Student: Which surface of the target does this minibinder cover?

Tutor: A mostly helical face, plus a loop near the N-terminus, of the lysozyme inhibitor LprI-like N-terminal domain-containing protein from Hydrogenophaga. Nothing here is measured: the structures and all effects on binding are computed.

Student: The target sequence is: MRRLAALLCLSLVVTASAAQAPDDLPKDCAKAETQRQLTACAYRDFEHAQAAYAAVFRDLAAGLDTARRTLLRTAQKDWLEYRTSTCEFEASAVRGGSAEPMVRLQCQTRVTRERTNELRRQLNCPEGDLSCLRPVRP

The 68-residue starting binder, our first reference, is: DDEEVREFRRLARRALVDPAASEALRRELETSPEARRAARKYVASLSEVDAEDVTDRQVDQQIALIVG

Computed backbone of the complex, before any changes:
Amino acid sequence: MRRLAALLCLSLVVTASAAQAPDDLPKDCAKAETQRQLTACAYRDFEHAQAAYAAVFRDLAAGLDTARRTLLRTAQKDWLEYRTSTCEFEASAVRGGSAEPMVRLQCQTRVTRERTNELRRQLNCPEGDLSCLRPVRP
Amino acid sequence: DDEEVREFRRLARRALVDPAASEALRRELETSPEARRAARKYVASLSEVDAEDVTDRQVDQQIALIVG
């Protein structure tokens, strides 16, 4: 019974994953029409922005000594609060409406992309730019 | 790569496209401290911030994007 249940669960999970699980979010956002679909598409864009942000942050942090990594993490904690407050402000014009989550997500995506570019500048700083931190090379 | 975070992400993605799943997730977050903890870890993972440094307000605002 345990072997049969485990095999059936594994088979169902694999079959269900292949049929549905790779992407529950809309596959073609050019065709999104309902507010729920538009919000889900904005969330997909936000996930993509977050992935780019995480990659740049990890690359930058990996090249820093402990003291500078602590400064970076403090800046990022403050940045998270900035993003939260800024997008609360920008979405306030549509507060209570069905579009509010979408507007807030679009704001979060923009702010996240802007921060990613700021962090990327630190990674790709030209020689001689005193305003940039150079990663400590291994 | 925390299993709690991966599971919460799966539920969040479903909640974004299925109203019944959205309602179920919202109820779970209102009644389950375990679900709330998973949500906090998920929000922390999105921002490269430690879960202990994420505020309840920040968690609530991210949850509202998913189940609102």

Binder L46, in helix 3, packs against the target's Q50 and hydrogen-bonds to it through the backbone. How does L46F look for binding?

Tutor: Unremarkable, with predicted binding about the same, so the reference stays. The new ring touches the target's F46 and Q50, while binder R9 gains a salt bridge to target E47 and binder S47 loses its hydrogen bond to target R83. These changes may offset each other.

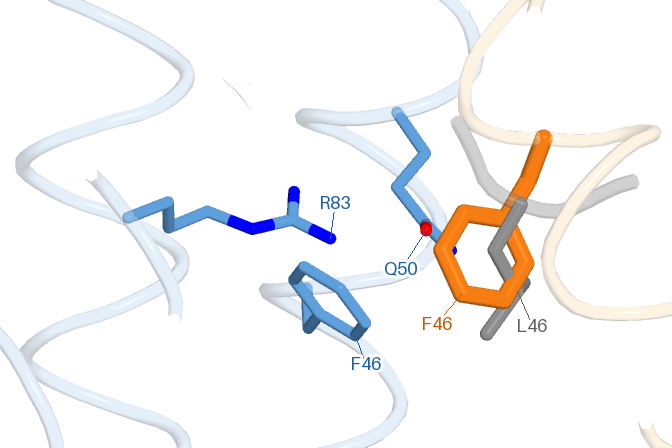
Binder mutation L46F beside target F46, Q50 and R83, with the old side chain gray, the new one orange and target residues blue. The close-ups each come from a single predicted structure, whose polar contacts are dashed; the description keeps to bonds found in a majority of the models.

Student: Binder E4, in helix 1, has no steady partner. Loop residue E48 lies against target Y53, A54, F57 and R58, forming a salt bridge with the arginine. Is E4D/E48K a favourable change?

Tutor: Yes, it is predicted to be favourable and becomes the reference. D4 touches target M1, and binder V49 now meets target L80. K48 keeps the packing on Y53, A54 and F57 but puts a positive charge near R58, so the contacts don't readily explain the gain.

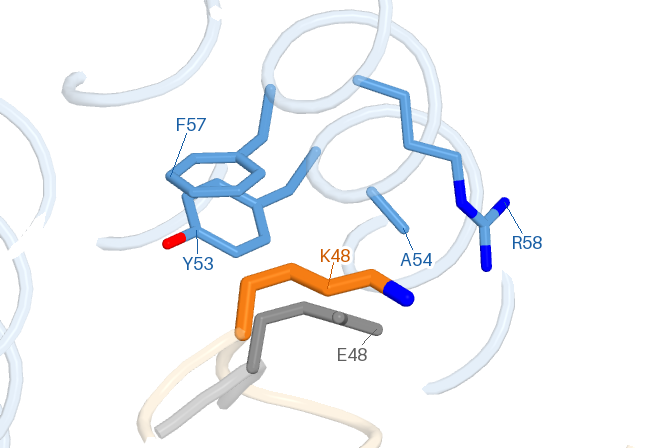
E48K with target Y53, A54, F57 and R58.

Student: Binder E34, in helix 3, grazes target M1. Q61, in helix 4, packs against target T84 and hydrogen-bonds to R104. Might E34S/Q61E bind more poorly?

Tutor: Yes, poorer binding is expected. S34 has no steady contact. E61 forms a salt bridge with R104 but sits near the target's E88, and that repulsion may outweigh it, though the two mutations aren't separated here.

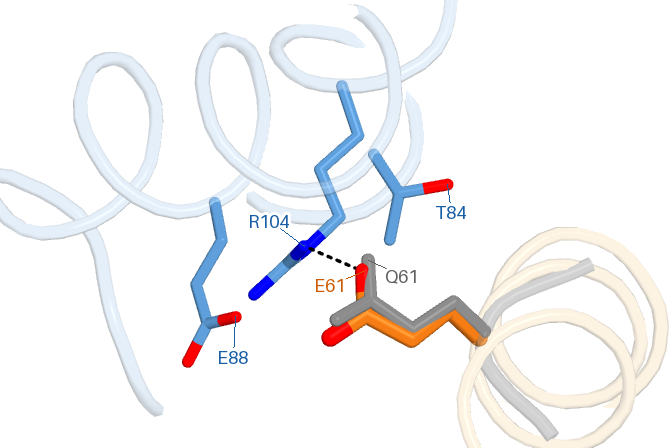
Q61E with target T84, E88 and R104.

Student: Binder Y42, in helix 3, hydrogen-bonds to target Y43. If Y42W were built, would it beat the reference?

Tutor: Probably not; they are predicted to be even, and tyrosine stays. Tryptophan packs against Y43, which may make up for the lost hydrogen bond.

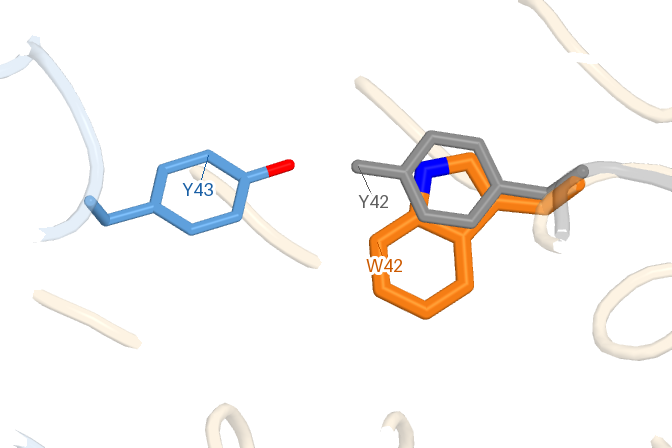
Y42W with target Y43.

Student: Binder D53, in the loop before helix 4, rests against target K77. Does D53P leave binding unchanged?

Tutor: No, predicted binding drops sharply, and the binder has no reliable placement. Proline removes a negative charge beside the lysine and restricts the backbone, and either could unsettle this loop.

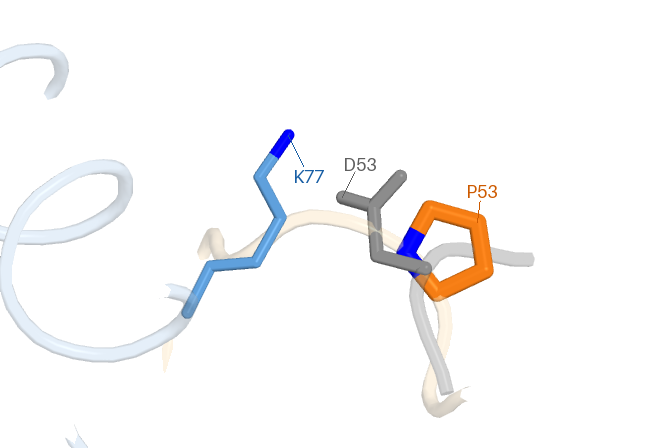
D53P overlaid on the reference pose, with target K77.

Student: Binder Q58, in helix 4, packs against target L80 and T84 and hydrogen-bonds to E81. How does Q58D look?

Tutor: Poor; modelled binding deteriorates greatly. Aspartate still touches L80 and hydrogen-bonds to T84, but the bond to E81 goes, as does binder V49's contact with L80. A shorter, negative side chain probably cannot replace an amide that donates a hydrogen bond to glutamate.

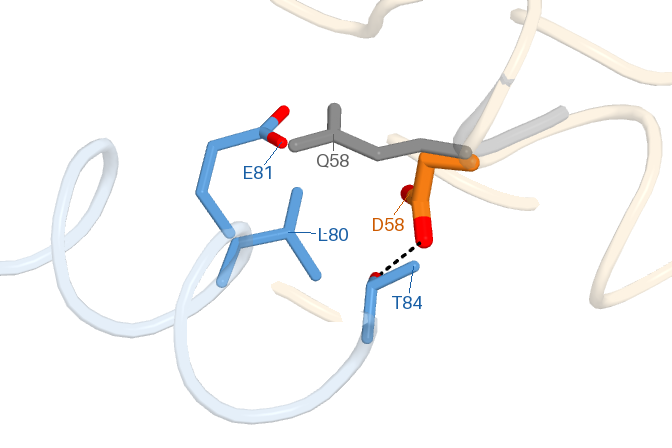
Q58D with target L80, E81 and T84.

Student: In binder helix 2, P19 lies against target R36, while the binder's own L25 has no steady target contact. Is P19I/L25D favourable?

Tutor: No, it is predicted to be very unfavourable, with no dependable binding arrangement. Losing proline could reshape the start of the helix, and replacing leucine with a charge could destabilize the fold. Either might be responsible.

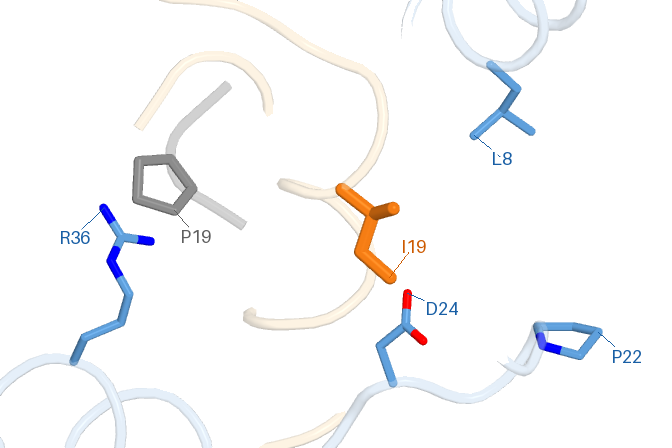
P19I overlaid on the reference pose, with target L8, P22, D24 and R36.

Student: Binder L11, in helix 1, touches target L4 and L8, and Y42 has its hydrogen bond to target Y43. Might L11F/Y42K bind more poorly?

Tutor: Yes, far poorer binding is expected, and no convincing complex emerges. Since tryptophan is tolerated at 42, losing the aromatic ring may matter, but the bulkier F11 could also be the cause.

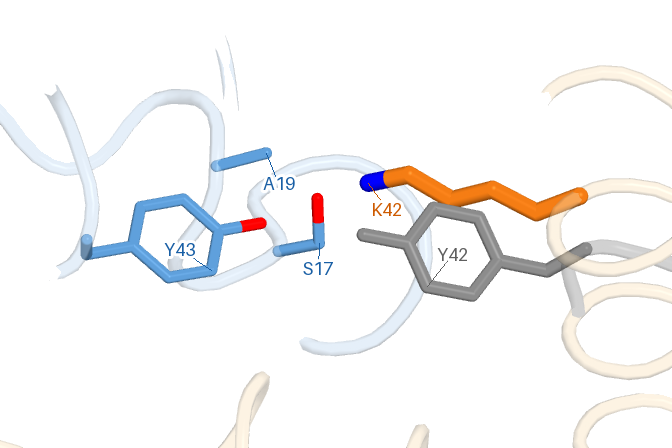
Y42K with target S17, A19 and Y43.

Student: Binder D4 touches target M1, and A15's backbone, in helix 1, hydrogen-bonds to target R36. R57, in helix 4, forms salt bridges with target E81 and E88 and a hydrogen bond with S85. Would D4E/A15L/R57S, if built, beat the reference?

Tutor: Probably not; it is predicted to fall far short, with its placement uncertain. D4E merely restores the starting residue. Serine cannot match arginine's charge or reach across that acidic patch, and leucine may crowd position 15, so both are suspects.

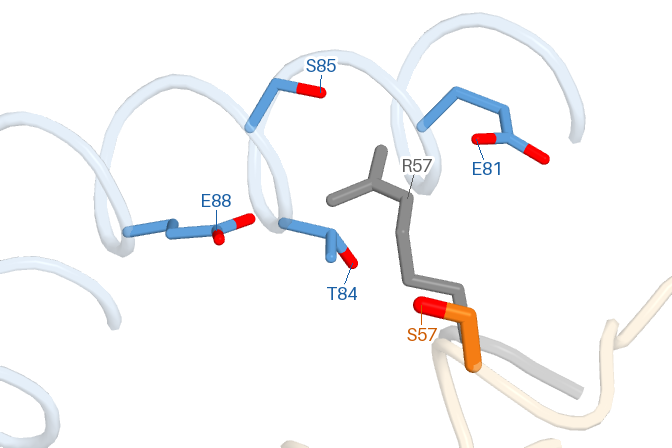
R57S with target E81, T84, S85 and E88.

Student: Binder A15, L46 and D53 contact target R36, Q50 and K77, respectively. Does A15L/L46Y/D53S leave binding unchanged?

Tutor: No, computed binding falls steeply, again without a trustworthy pose. A15L is shared with the previous candidate, and D53 is replaced as it is in D53P. Both are plausible causes, but neither is isolated, nor is the tyrosine.

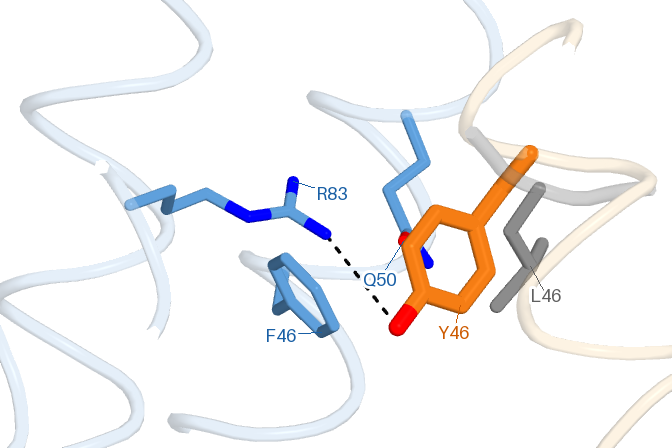
L46Y with target F46, Q50 and R83.

Student: Binder E34 brushes target M1, L46 sits against target Q50, and the terminal G68 has no steady partner. How does E34S/L46I/G68Q look?

Tutor: Promising: predicted binding improves, and this becomes the reference. I46 packs against target F46 and Q50, Q68 reaches target P101, and S34 makes no lasting contact. The added packing may help, although no single mutation can take the credit. E34S's presence here also makes Q61E the likelier cause of the earlier decline.

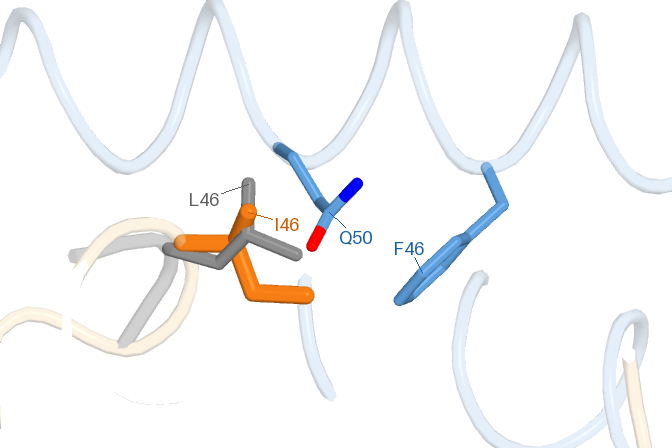
L46I with target F46 and Q50.

Student: Back to binder P19, against target R36. Is P19M alone favourable?

Tutor: No, it is modelled as strongly unfavourable, and the binder finds no credible position. This time the effect belongs to position 19. Proline's rigid ring may shape the turn into helix 2 so that this part of the binder meets R36.

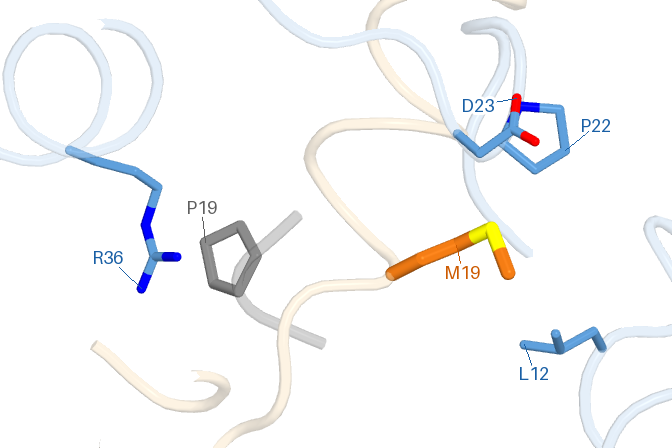
P19M overlaid on the reference pose, with target L12, P22, D23 and R36.

Student: Binder R13, in helix 1, packs against target D23 and L25 and forms a salt bridge with E47. P19 touches target R36, and R37, in helix 3, has no steady partner. Might R13T/P19G/R37Y bind more poorly?

Tutor: Yes, much poorer binding is expected. T13 touches target D24 and L25 but loses the salt bridge, G19 only skims R36, and Y37 finds no partner. New salt bridges, from binder R9 to target E47 and binder D50 to target R73, evidently don't compensate. Losing the proline could be enough on its own.

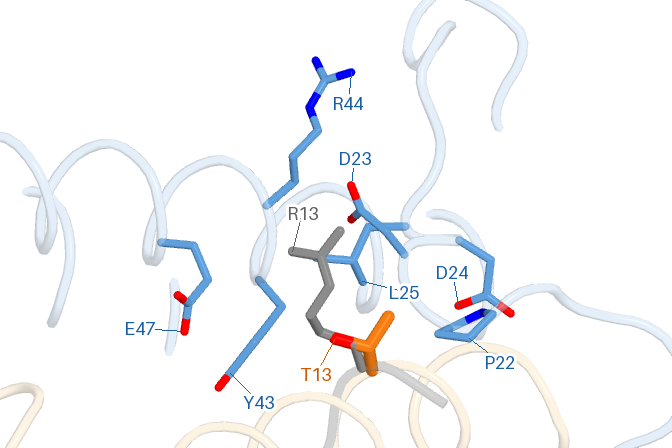
R13T with target P22, D23, D24, L25, Y43, R44 and E47.

Student: Binder R14, in helix 1, lightly touches target A21, P22 and D23, and S34 has no steady contact. If built, would R14I/S34M beat the reference?

Tutor: Probably not; it is predicted to fall short. I14 loses those light contacts and M34 only grazes target M1. Exposing hydrophobic side chains may be costly, but such faint contacts explain little.

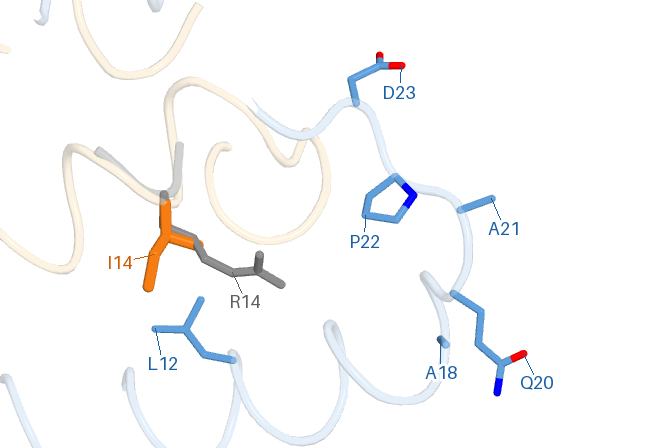
R14I with target L12, A18, Q20, A21, P22 and D23.

Student: Binder L65, in helix 4, packs against target P101, R104 and L105. Does L65N leave binding unchanged?

Tutor: No, predicted binding goes up, and L65N joins the reference. Asparagine gives up P101 but still packs against R104 and L105, and it hydrogen-bonds to target R104 and Q108. Its amide probably suits the polar side of this patch in a way leucine cannot.

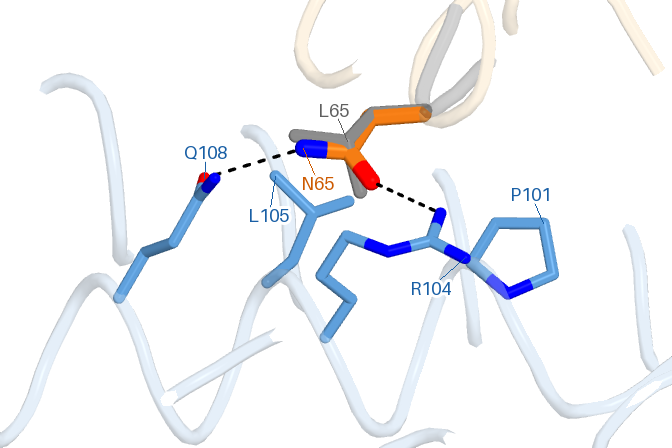
L65N with target P101, R104, L105 and Q108.

Student: Binder R14 brushes target A21 and P22, and I66, in helix 4, packs against target Y43. How does R14N/I66V look?

Tutor: Unremarkable, with modelled binding about level, so neither mutation is kept. N14 has no steady contact, while V66 still reaches Y43. Binder Q62 gains packing on target F46, and binder N65 loses its packing on target R104. A smaller hydrophobic residue seems adequate at 66.

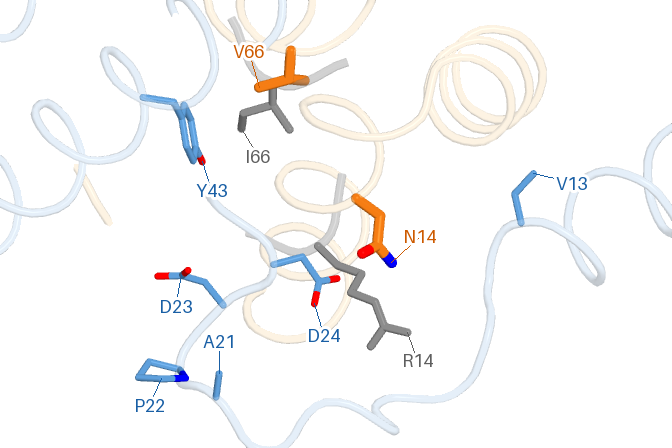
R14N/I66V with target V13, A21, P22, D23, D24 and Y43.

Student: Binder R13 touches target L25 and pairs with E47. K48 lies against target Y53, A54 and F57, near R58. Binder Q58 packs on target L80 and T84 and hydrogen-bonds to E81. Is R13E/K48Y/Q58D favourable?

Tutor: No, it is predicted to be highly unfavourable. E13 faces the like charge of E47, D58 faces that of E81, and Y48 loses F57. The repulsions are plausible causes, but Q58D alone already brings a large predicted loss, so the other mutations are hard to judge.

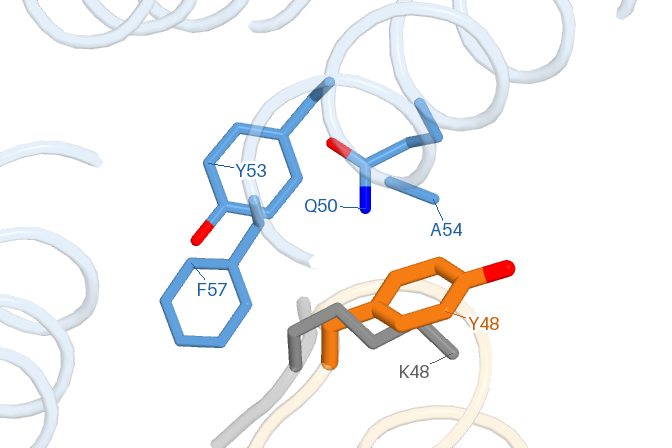
K48Y with target Q50, Y53, A54 and F57.

Student: Binder A12, in helix 1, just reaches target Y43, R14 skims target A21 and P22, and Q68 packs against target P101. Might A12W/R14N/Q68N bind more poorly?

Tutor: Yes, far poorer binding is expected. W12 packs against Y43, N14 has no steady partner, and N68 hardly reaches P101. Binder R13 and L16 both lose target L25, and L16 also loses target A40. Tryptophan may wedge helix 1 away, though the shorter residue at 68 could contribute.

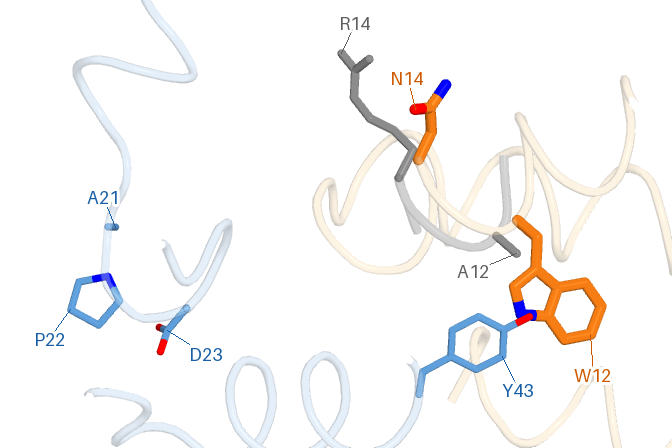
A12W/R14N with target A21, P22, D23 and Y43.

Student: Binder Y42 still hydrogen-bonds to target Y43. If built, would Y42F beat the reference?

Tutor: Probably not; they are predicted to be even, so tyrosine remains. Phenylalanine only grazes Y43, while binder L16 and Q62 pick up contacts with target T39 and F46, respectively. As with tryptophan, the tyrosine hydroxyl appears dispensable.

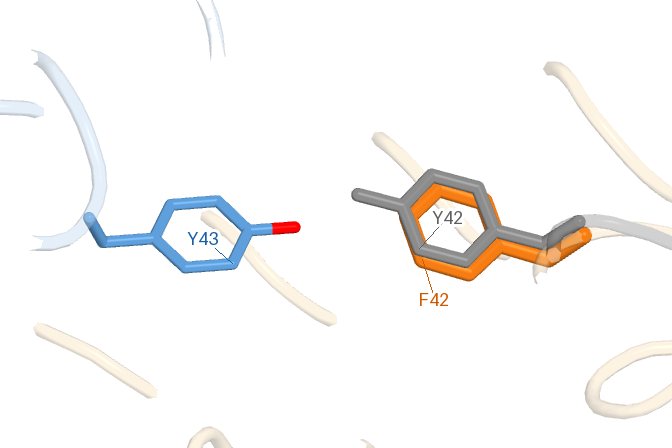
Y42F with target Y43.

Student: Which design comes out best overall?

Tutor: The one carrying E4D/E34S/L46I/E48K/L65N/G68Q. It is predicted to bind far better than the start, with a confidently modelled interface. Its sequence is: DDEDVREFRRLARRALVDPAASEALRRELETSPSARRAARKYVASISKVDAEDVTDRQVDQQIANIVQ

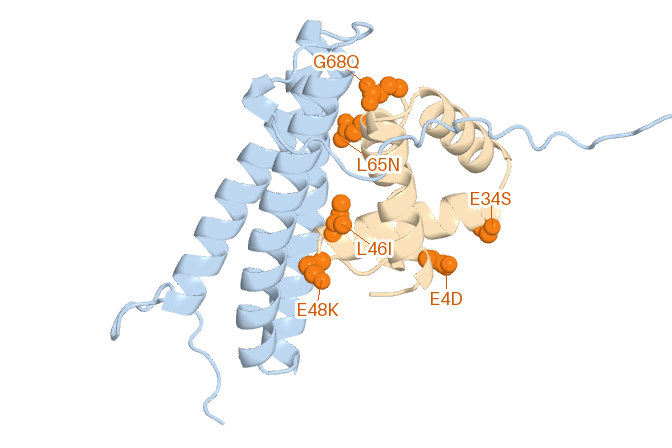
The final complex, with the target pale blue, the binder pale orange and side chains that differ from the start as orange spheres.

Student: So what does this target want from a binder?

Tutor: Along helix 4, the predictions favor polar side chains matched to their partners: arginine at 57 and glutamine at 58 by target E81, glutamine at 61 and 62 by target Q108, and asparagine at 65 by target R104 and Q108. Nearer the binder's N-terminus, they favor proline at 19 against target R36 and keeping R13 opposite target E47.

Hydrophobic packing comes from binder L16 and V17 on target L25, I46 on target F46 and Q50, and isoleucine or valine at 66 on target Y43. Any of the three aromatics tried serves at 42. In the binder's loop, the best design has a long side chain at 48 against target Y53, A54 and F57, V49 on target L80, and D53 beside target K77.

The clearest predicted things to avoid are replacing P19, proline at 53 and aspartate at 58. Acidic residues at 13 or 61, bulky ones at 12 or 15, and losing R57 also look risky, though that evidence comes only from combined mutations.